# Design review: a minibinder for an AcrR family regulator

The target was an AcrR family transcriptional regulator from Microlunatus.

Target sequence: MMREAPPIRDRMLAAALTVLTTEGQAAVTARRLAAEAGVSTMAVYTHFGGMDGVWQEVLAEGCRRLVAGFDEVGVSADPVADVAAFGAVYVRAGLTDPELYRAMFADPRLSEITDVLADEALDRLVGAVGRCVGVRLDDLDEPAVTGVAYQFWILWHGAVSLALVGLLKPRQVRRTVTEGMIGLCTGHGDSPDRAARSVRRGLRGLADLA

Starting binder sequence: MEYIDFVRRVLDWLAEHDLSRRELARLLRALIRQVRRRYPDLSREEISRVYEMAREAAREYFAARA

Folding the sequences together gives this model.
Amino acid sequence: MMREAPPIRDRMLAAALTVLTTEGQAAVTARRLAAEAGVSTMAVYTHFGGMDGVWQEVLAEGCRRLVAGFDEVGVSADPVADVAAFGAVYVRAGLTDPELYRAMFADPRLSEITDVLADEALDRLVGAVGRCVGVRLDDLDEPAVTGVAYQFWILWHGAVSLALVGLLKPRQVRRTVTEGMIGLCTGHGDSPDRAARSVRRGLRGLADLA
Amino acid sequence: MEYIDFVRRVLDWLAEHDLSRRELARLLRALIRQVRRRYPDLSREEISRVYEMAREAAREYFAARA
């Protein structure tokens, strides 16, 4: 019994993600996607309103994957380890699909939709940092909690970005993220020994970076 | 107004997608957070208008799919 073929839109989006991942951003064109899905190039305009619509959907999928990874971390008895586990998810996502990661930062005009979708990931990170307040970090008001979340994000983004241009090897990424997070935690009032234990526990998802 | 155009573009994008009630609610909340981040000087009245736009969009979304 034959299964029903996926909708044309879904086939073109899947093709965009595959072509992006395997061949890079320049290979993702209306002609290429139409060819991969077995349809005319008019289908790109019909289903997406053009290539900007395709890019919005590709980046939306990247955001959805990140949010799903953060949700899999969950909430444990060690909120510092939870924040570090978000870091492991983030870093692995960027190193696993470098072309999607690059694309997420390539065009500021596409950021309006992507920022709204990525806000779910930021909200989870801010929540995890908020759970650290008073336990492992100094008391912080809500704007300051968001600021600390950005400090972790900047660290992770910087490590991935440097790795993708060949300036950090995988072992150096793991080391830099580990040491940077311990430093940020201690700078915000956590004890060095507790921070080190919690950060290393949360980053165990990066243990194979060597 | 720049923030209204931003909100409208996001709401238009959401309307084109098959979203559960829970998913739509989460994304509308994310939109409001992004409005506050992008436009930190909005008055209470302006923020209230964004909430009203989001509520109306939700009503229209489900009415169109009834």
């Amino acid at each position: 019994m034959m299964r029903e073929a996926p909708p044309i839109r879904d086939r073109m989006l899947a093709a965009a993600l595959t072509v992006l991942t395997t061949e890079g951003q320049a290979a993702v064109t209306a002609r290429r996607l139409a060819a991969e899905a077995g349809v005319s190039t008019m289908a790109v305009y019909t289903h997406f309103g053009g290539m900007d619509g395709v890019w919005q959907e590709v980046l939306a999928e990247g955001c959805r994957r990140l949010v799903a990874g953060f949700d899999e971390v969950g909430v444990s008895a060690d909120p510092v380890a939870d924040v570090a586990a978000f870091g492991a998810v983030y870093v692995r996502a960027g190193l696993t699909d470098p072309e999607l990661y690059r694309a997420m930062f390539a065009d500021p005009r596409l950021s309006e939709i992507t920022d709204v979708l990525a806000d779910e990931a930021l909200d989870r990170l801010v929540g995890a940092v908020g759970r650290c307040v008073g336990v492992r970090l100094d008391d912080l008001d809500e704007p300051a909690v968001t600021g600390v979340a950005y400090q972790f994000w900047i660290l992770w983004h910087g490590a991935v970005s440097l790795a993708l241009v060949g300036l950090l090897k995988p072992r150096q990424v793991r080391r830099t993220v580990t040491e940077g997070m311990i430093g940020l935690c201690t700078g915000h009032g956590d004890s060095p020994d507790r921070a080190a234990r919690s950060v290393r526990r949360g980053l165990r998802g990066l243990a194979d970076l060597a | 107004m720049e923030y209204i155009d931003f909100v409208r573009r996001v709401l238009d994008w959401l309307a084109e997608h098959d979203l559960s009630r829970r998913e739509l609610a989460r994304l509308l909340r994310a939109l409001i957070r992004q409005v506050r981040r992008r436009y930190p000087d909005l008055s209470r009245e302006e923020i209230s208008r964004v909430y009203e736009m989001a509520r109306e969009a939700a009503r229209e979304y489900f009415a169109a799919r009834a």

All structures and binding effects described here were predicted by computation, and none was measured in a laboratory.

## Helix 2 and the target's acidic surface

The first step made the binder replacements A30S and Q34A. Predicted binding was stronger, and this variant became the template, the best design so far and the basis for further changes. In helix 2, Gln34 had lain against target Asp115, Val116 and Asp119, hydrogen bonding to the last, whereas Ala34 reached only Val116. One turn away, Ser30 kept alanine's contact with target Asp119 but not with Val116. Elsewhere, binder Val10 gained target Glu112, while binder Trp13 and Leu27 lost target Leu117. These contacts did not explain the gain, and neither replacement could be credited alone.

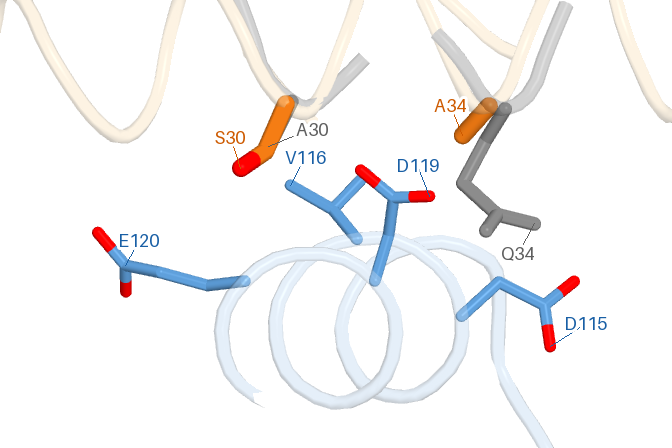
A30S and Q34A beside target Asp115, Val116, Asp119 and Glu120, with old side chains in gray, new ones in orange and target residues in blue. In every panel, a dashed line is a polar contact in that particular model; the description keeps to bonds found in a majority of the models.

The next step combined R9N in helix 1 with R26W in helix 2. Predicted binding was reduced, so the template was kept. Arg9 had formed a salt bridge with target Glu112, which the shorter, neutral asparagine scarcely reached. Trp26 rested against target Arg124, removing a close approach of two positive charges but giving up Arg26's salt bridge with target Glu120. The lost charge pairs may have outweighed that relief.

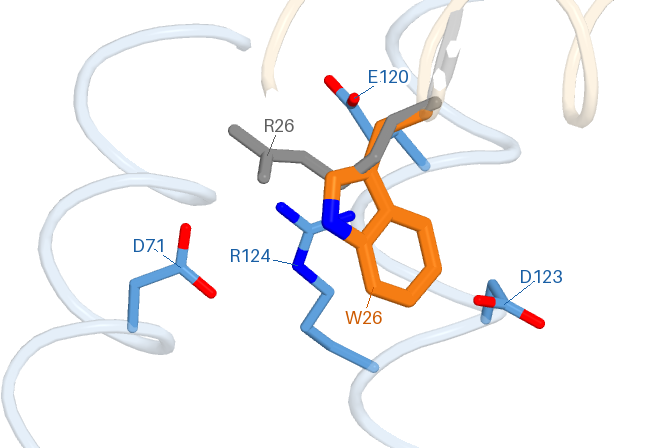
R26W near target Glu120, Asp123 and Arg124.

L31A and R37A, both in helix 2, were tried together. Predicted binding was far weaker, and the pair was dropped. Leu31 had covered target Val116, and Arg37 had formed a salt bridge with target Asp119. The variant could not be placed reliably on the target, leaving its contacts unknown. Alanine offers little hydrophobic surface and no charge, so either truncation could have been responsible.

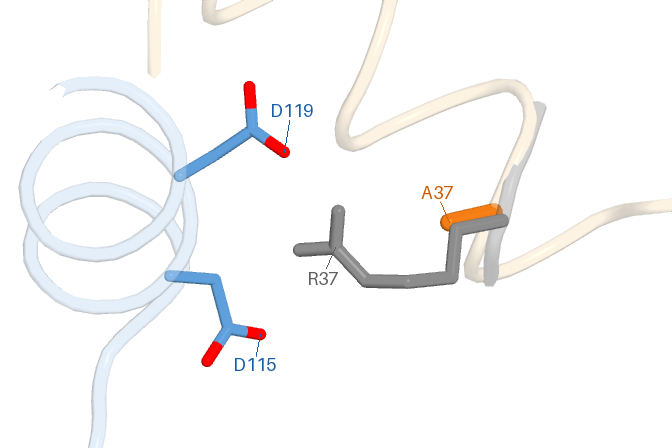
R37A near target Asp115 and Asp119, with the variant overlaid on the template's pose.

With R26P and R33K, also in helix 2, the modelled interface deteriorated, and the template stayed as it was. Pro26 only grazed target Glu120, arginine's former salt-bridge partner. Arg33 had paired with both Asp119 and Asp123 of the target, while Lys33 touched Asp119 but bridged only to Asp123. Arginine's broad charged group spans neighbouring carboxylates more easily than lysine's amine, and proline can distort a helix, so both replacements may have contributed.

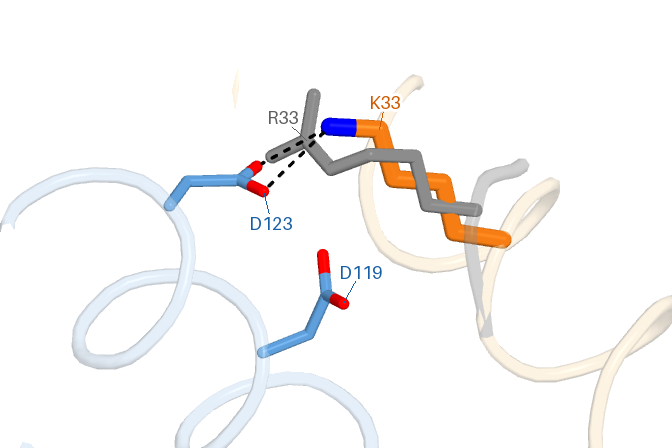
R33K beside target Asp119 and Asp123.

## The surface around target Glu112 and Val116

V10H, a single replacement in helix 1, was predicted to be strongly deleterious and was not kept. Val10 had sat against target Glu112 and Val116, and no dependable bound arrangement emerged with histidine. A larger, more polar ring probably fitted poorly in a space suited to a compact hydrophobic side chain.

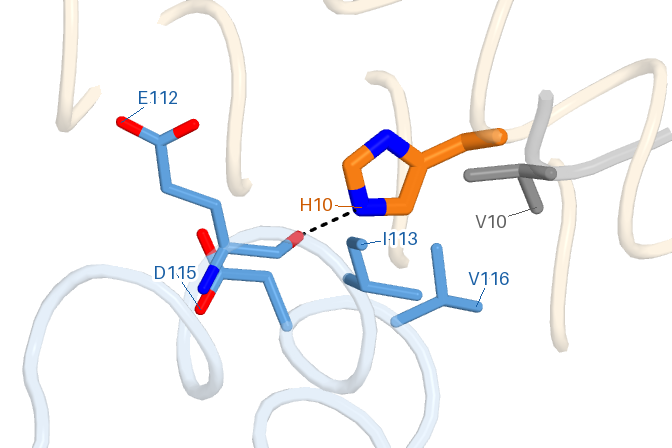
V10H among target Glu112, Ile113, Asp115 and Val116.

F6K in binder helix 1 was paired with A57F in binder helix 3. Predicted binding improved, and both entered the template. Lys6 lay against target Glu112, as phenylalanine had, while binder position 57 made no persistent target contact before or after. Nearby, binder Ala34 gained contact with target Asp115, and binder Glu16 came close to the like-charged target Glu57. Lysine may have suited the acidic surroundings, although no salt bridge appeared, or Phe57 may have supported the binder's fold. The step did not separate these possibilities.

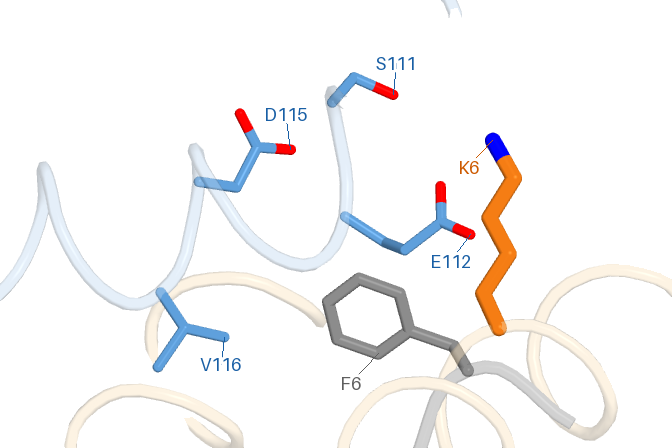
F6K near target Ser111, Glu112, Asp115 and Val116.

The replacement L31W in helix 2 weakened predicted binding, so leucine stayed. Both side chains touched target Val116. With tryptophan present, however, binder Val10 lost its own contact with that valine, while binder Arg26 gained packing against target Glu120. The bulky indole may have disturbed the way the two binder helices shared this small hydrophobic patch.

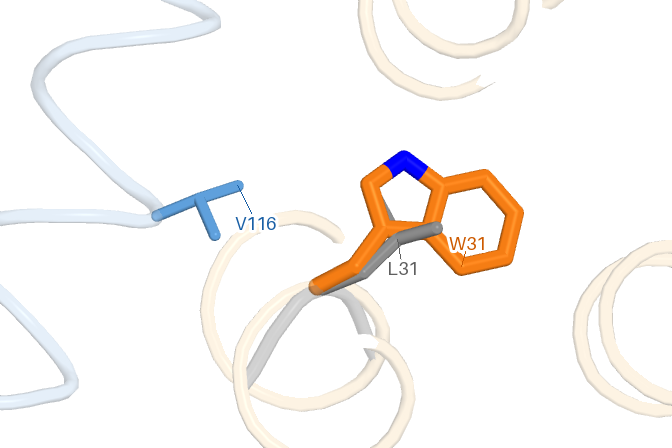
L31W beside target Val116.

## Contacts with target Glu57 and Asp119

H17R, in the loop after helix 1, was combined with A34Q in helix 2. Predicted binding was greatly reduced, and neither was carried forward. His17 had hydrogen bonded to target Glu57, and Ala34 had rested on target Asp115 and Val116. The variant's position on the target was too uncertain to assign contacts. Glutamine had been accommodated in the starting design, which cast some suspicion on Arg17 despite its complementary charge, but the surrounding sequence had changed since then.

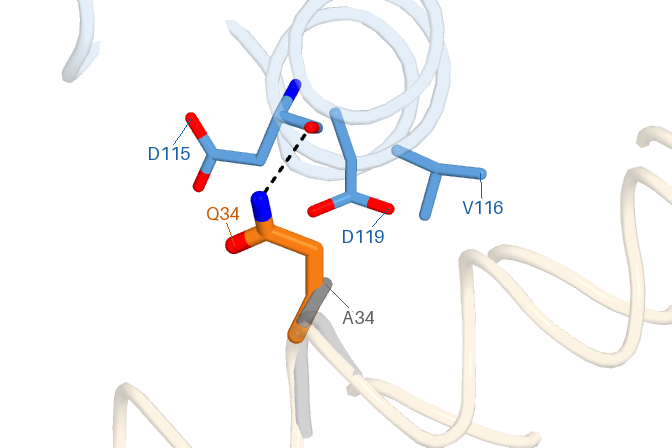
A34Q near target Asp115, Val116 and Asp119.

Another step joined H17F to S30L. The modelled interface deteriorated sharply, and the template was retained. In the template's model, Ser30 touched target Val116 and hydrogen bonded to target Asp119 and Glu120. A leucine side chain cannot make those bonds, nor can phenylalanine reproduce His17's bond to target Glu57. Lost polar contacts or crowding at position 30 were plausible causes, though there was no trustworthy complex in which to check them.

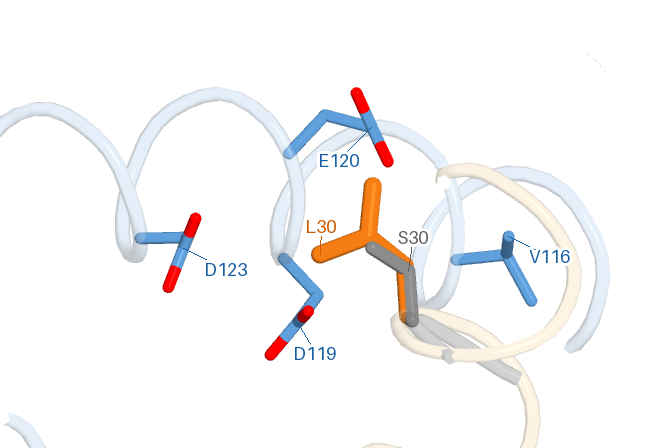
S30L near target Val116, Asp119, Glu120 and Asp123, with the variant superimposed on the template's pose.

A34V was then made alone. Predicted binding was far stronger, and the variant became the template. Val34 kept alanine's contacts with target Asp115 and Val116 and extended to Asp119. The original glutamine had touched the same residues, so reach alone was not the explanation. More likely, valine's compact, nonpolar branches filled the space snugly without having to immobilize a long polar chain.

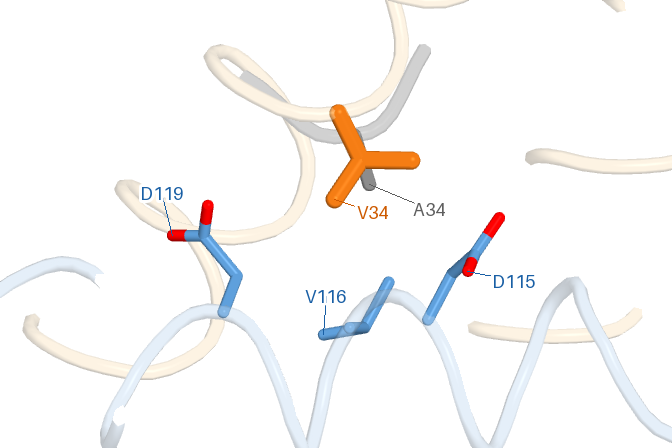
A34V beside target Asp115, Val116 and Asp119.

W13Y in helix 1 and S30A in helix 2 were together predicted to be highly deleterious, and were set aside. Trp13 had hydrogen bonded to target Glu57 while lying across target Ala60, Ile113 and Leu117. Tyr13 kept the Glu57 bond and the Ile113 contact, touched target Gln56 and added a bond to target Arg64, but lost Ala60 and Leu117. Ala30 still touched target Asp119, without serine's hydrogen bond. Tyrosine's new bond apparently could not offset the reduced hydrophobic cover, the missing serine hydroxyl, or both.

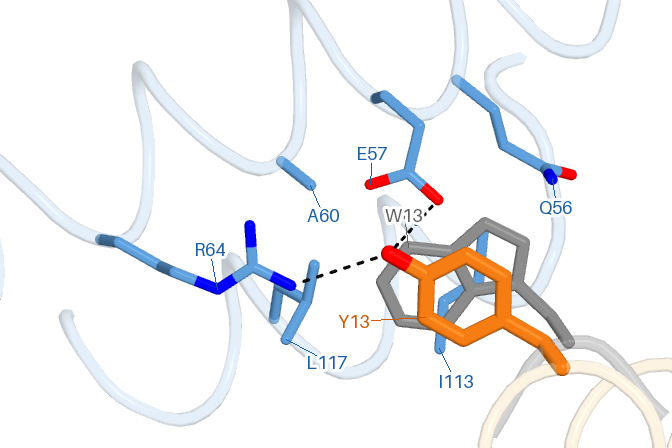
W13Y among target Gln56, Glu57, Ala60, Arg64, Ile113 and Leu117.

## Target Asp115 and its helical neighbours

V10K in helix 1 came with R38Y in helix 2. Predicted binding was much weaker, leaving the template unchanged. Val10 had nestled against target Glu112, Ile113 and Val116, and Arg38 had formed a salt bridge with target Asp115. No reliable binding geometry was found for the variant. As with histidine earlier, a larger polar residue at position 10 probably matched the patch poorly, although tyrosine's lack of charge may also have mattered.

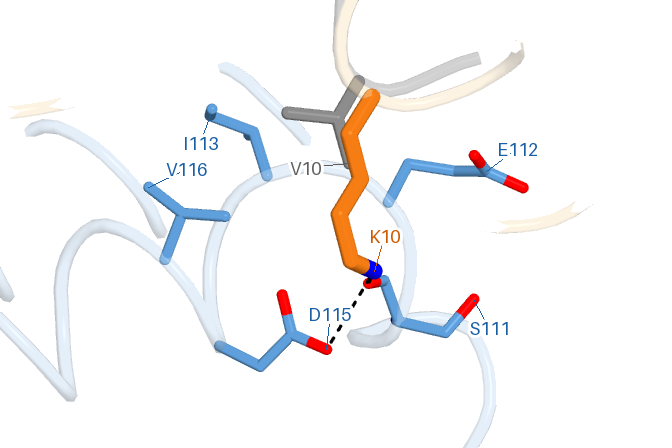
V10K near target Glu112, Ile113, Asp115 and Val116.

The pair R9K and R38E greatly reduced predicted binding and was discarded. Arg9 and Arg38 had formed salt bridges with target Glu112 and Asp115, respectively, and the variant's placement was too uncertain to show what replaced them. Lysine preserved the positive charge, whereas glutamate reversed it beside an aspartate. Repulsion at position 38 was therefore the simpler explanation, but a cost from R9K could not be excluded.

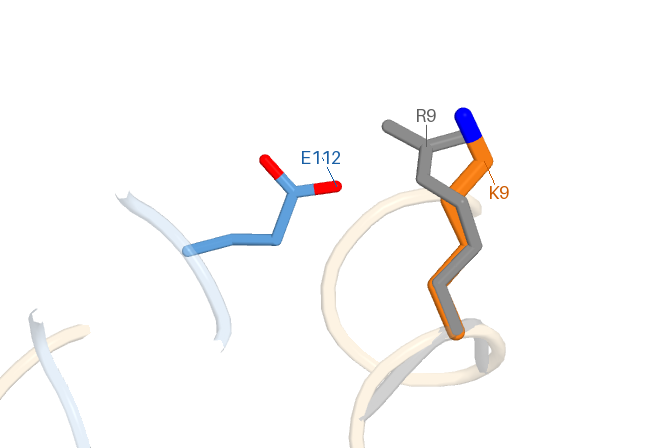
R9K beside target Glu112, with the variant overlaid on the template's pose.

After L27W and R38A, both in helix 2, the modelled interface deteriorated markedly, and neither was adopted. Leu27 had touched target Glu120, while Trp27 lay on target Val116 and Leu117 instead. Ala38 lost the salt bridge to target Asp115 and made no lasting contact. The new hydrophobic packing did not rescue the pair. Losing Arg38 again coincided with a large predicted loss, though always alongside another replacement.

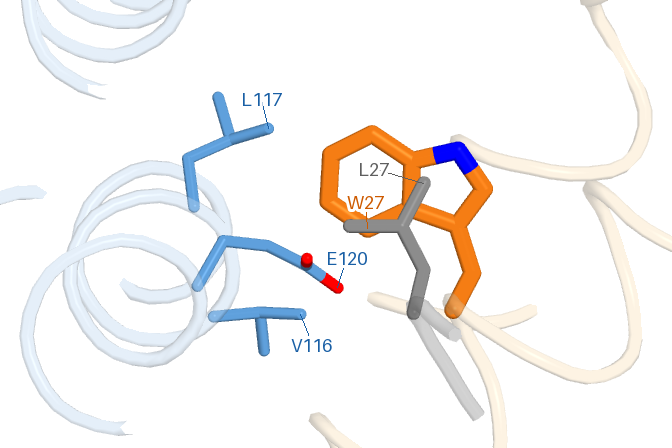
L27W near target Val116, Leu117 and Glu120.

S30A and V34A were made together in helix 2. Predicted binding was far weaker, and the template stood. Both alanines touched only Val116 on the target, so Ser30's hydrogen bond to target Asp119 and Val34's contacts with target Asp115 and Asp119 disappeared. Binder Arg26 gained packing against target Glu120. Undoing A34V could have accounted for much of the decline, which left serine's own contribution uncertain.

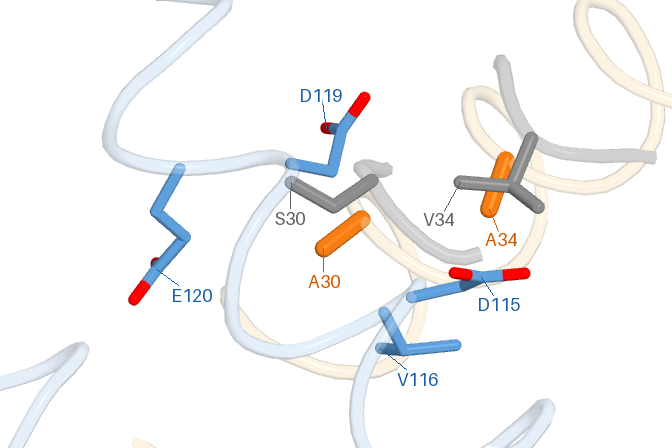
V34A and S30A beside target Asp115, Val116, Asp119 and Glu120.

## The whole interface

The best design came from the A34V step and differed from the start by F6K, A30S, Q34V and A57F. Its predicted binding was far stronger than that of the starting design, and its interface was modelled with confidence.

Final binder sequence: MEYIDKVRRVLDWLAEHDLSRRELARLLRSLIRVVRRRYPDLSREEISRVYEMAREFAREYFAARA

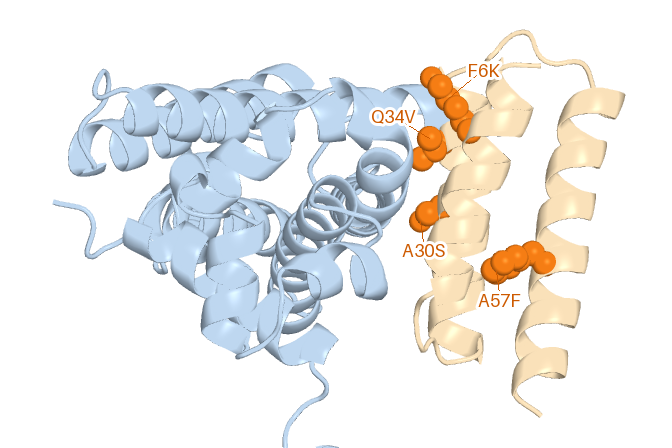
The final complex, with the target in pale blue, the binder in pale orange and side chains that differ from the start as orange spheres.

The predictions favored a closely fitted hydrophobic centre around target Ile113, Val116 and Leu117. The clearest evidence came from single replacements in the binder: valine was preferred to alanine at 34, valine to histidine at 10, and leucine to tryptophan at 31. Paired replacements also supported keeping binder Trp13, which combined broad packing with a hydrogen bond to target Glu57, and the hydrogen-bonding His17 and Ser30.

Around that centre, the predictions favored positive side chains facing the target's carboxylates: binder Arg9 at target Glu112, Arg33 at Asp119 and Asp123, Arg37 at Asp119, and Arg38 at Asp115. None was tested alone, and binder Lys6 and Phe57 were likewise supported only as a pair. The models argued against larger polar residues at binder position 10, a bulky ring at 31, shrinking Val34, and combinations that neutralize or reverse the surrounding positive charges.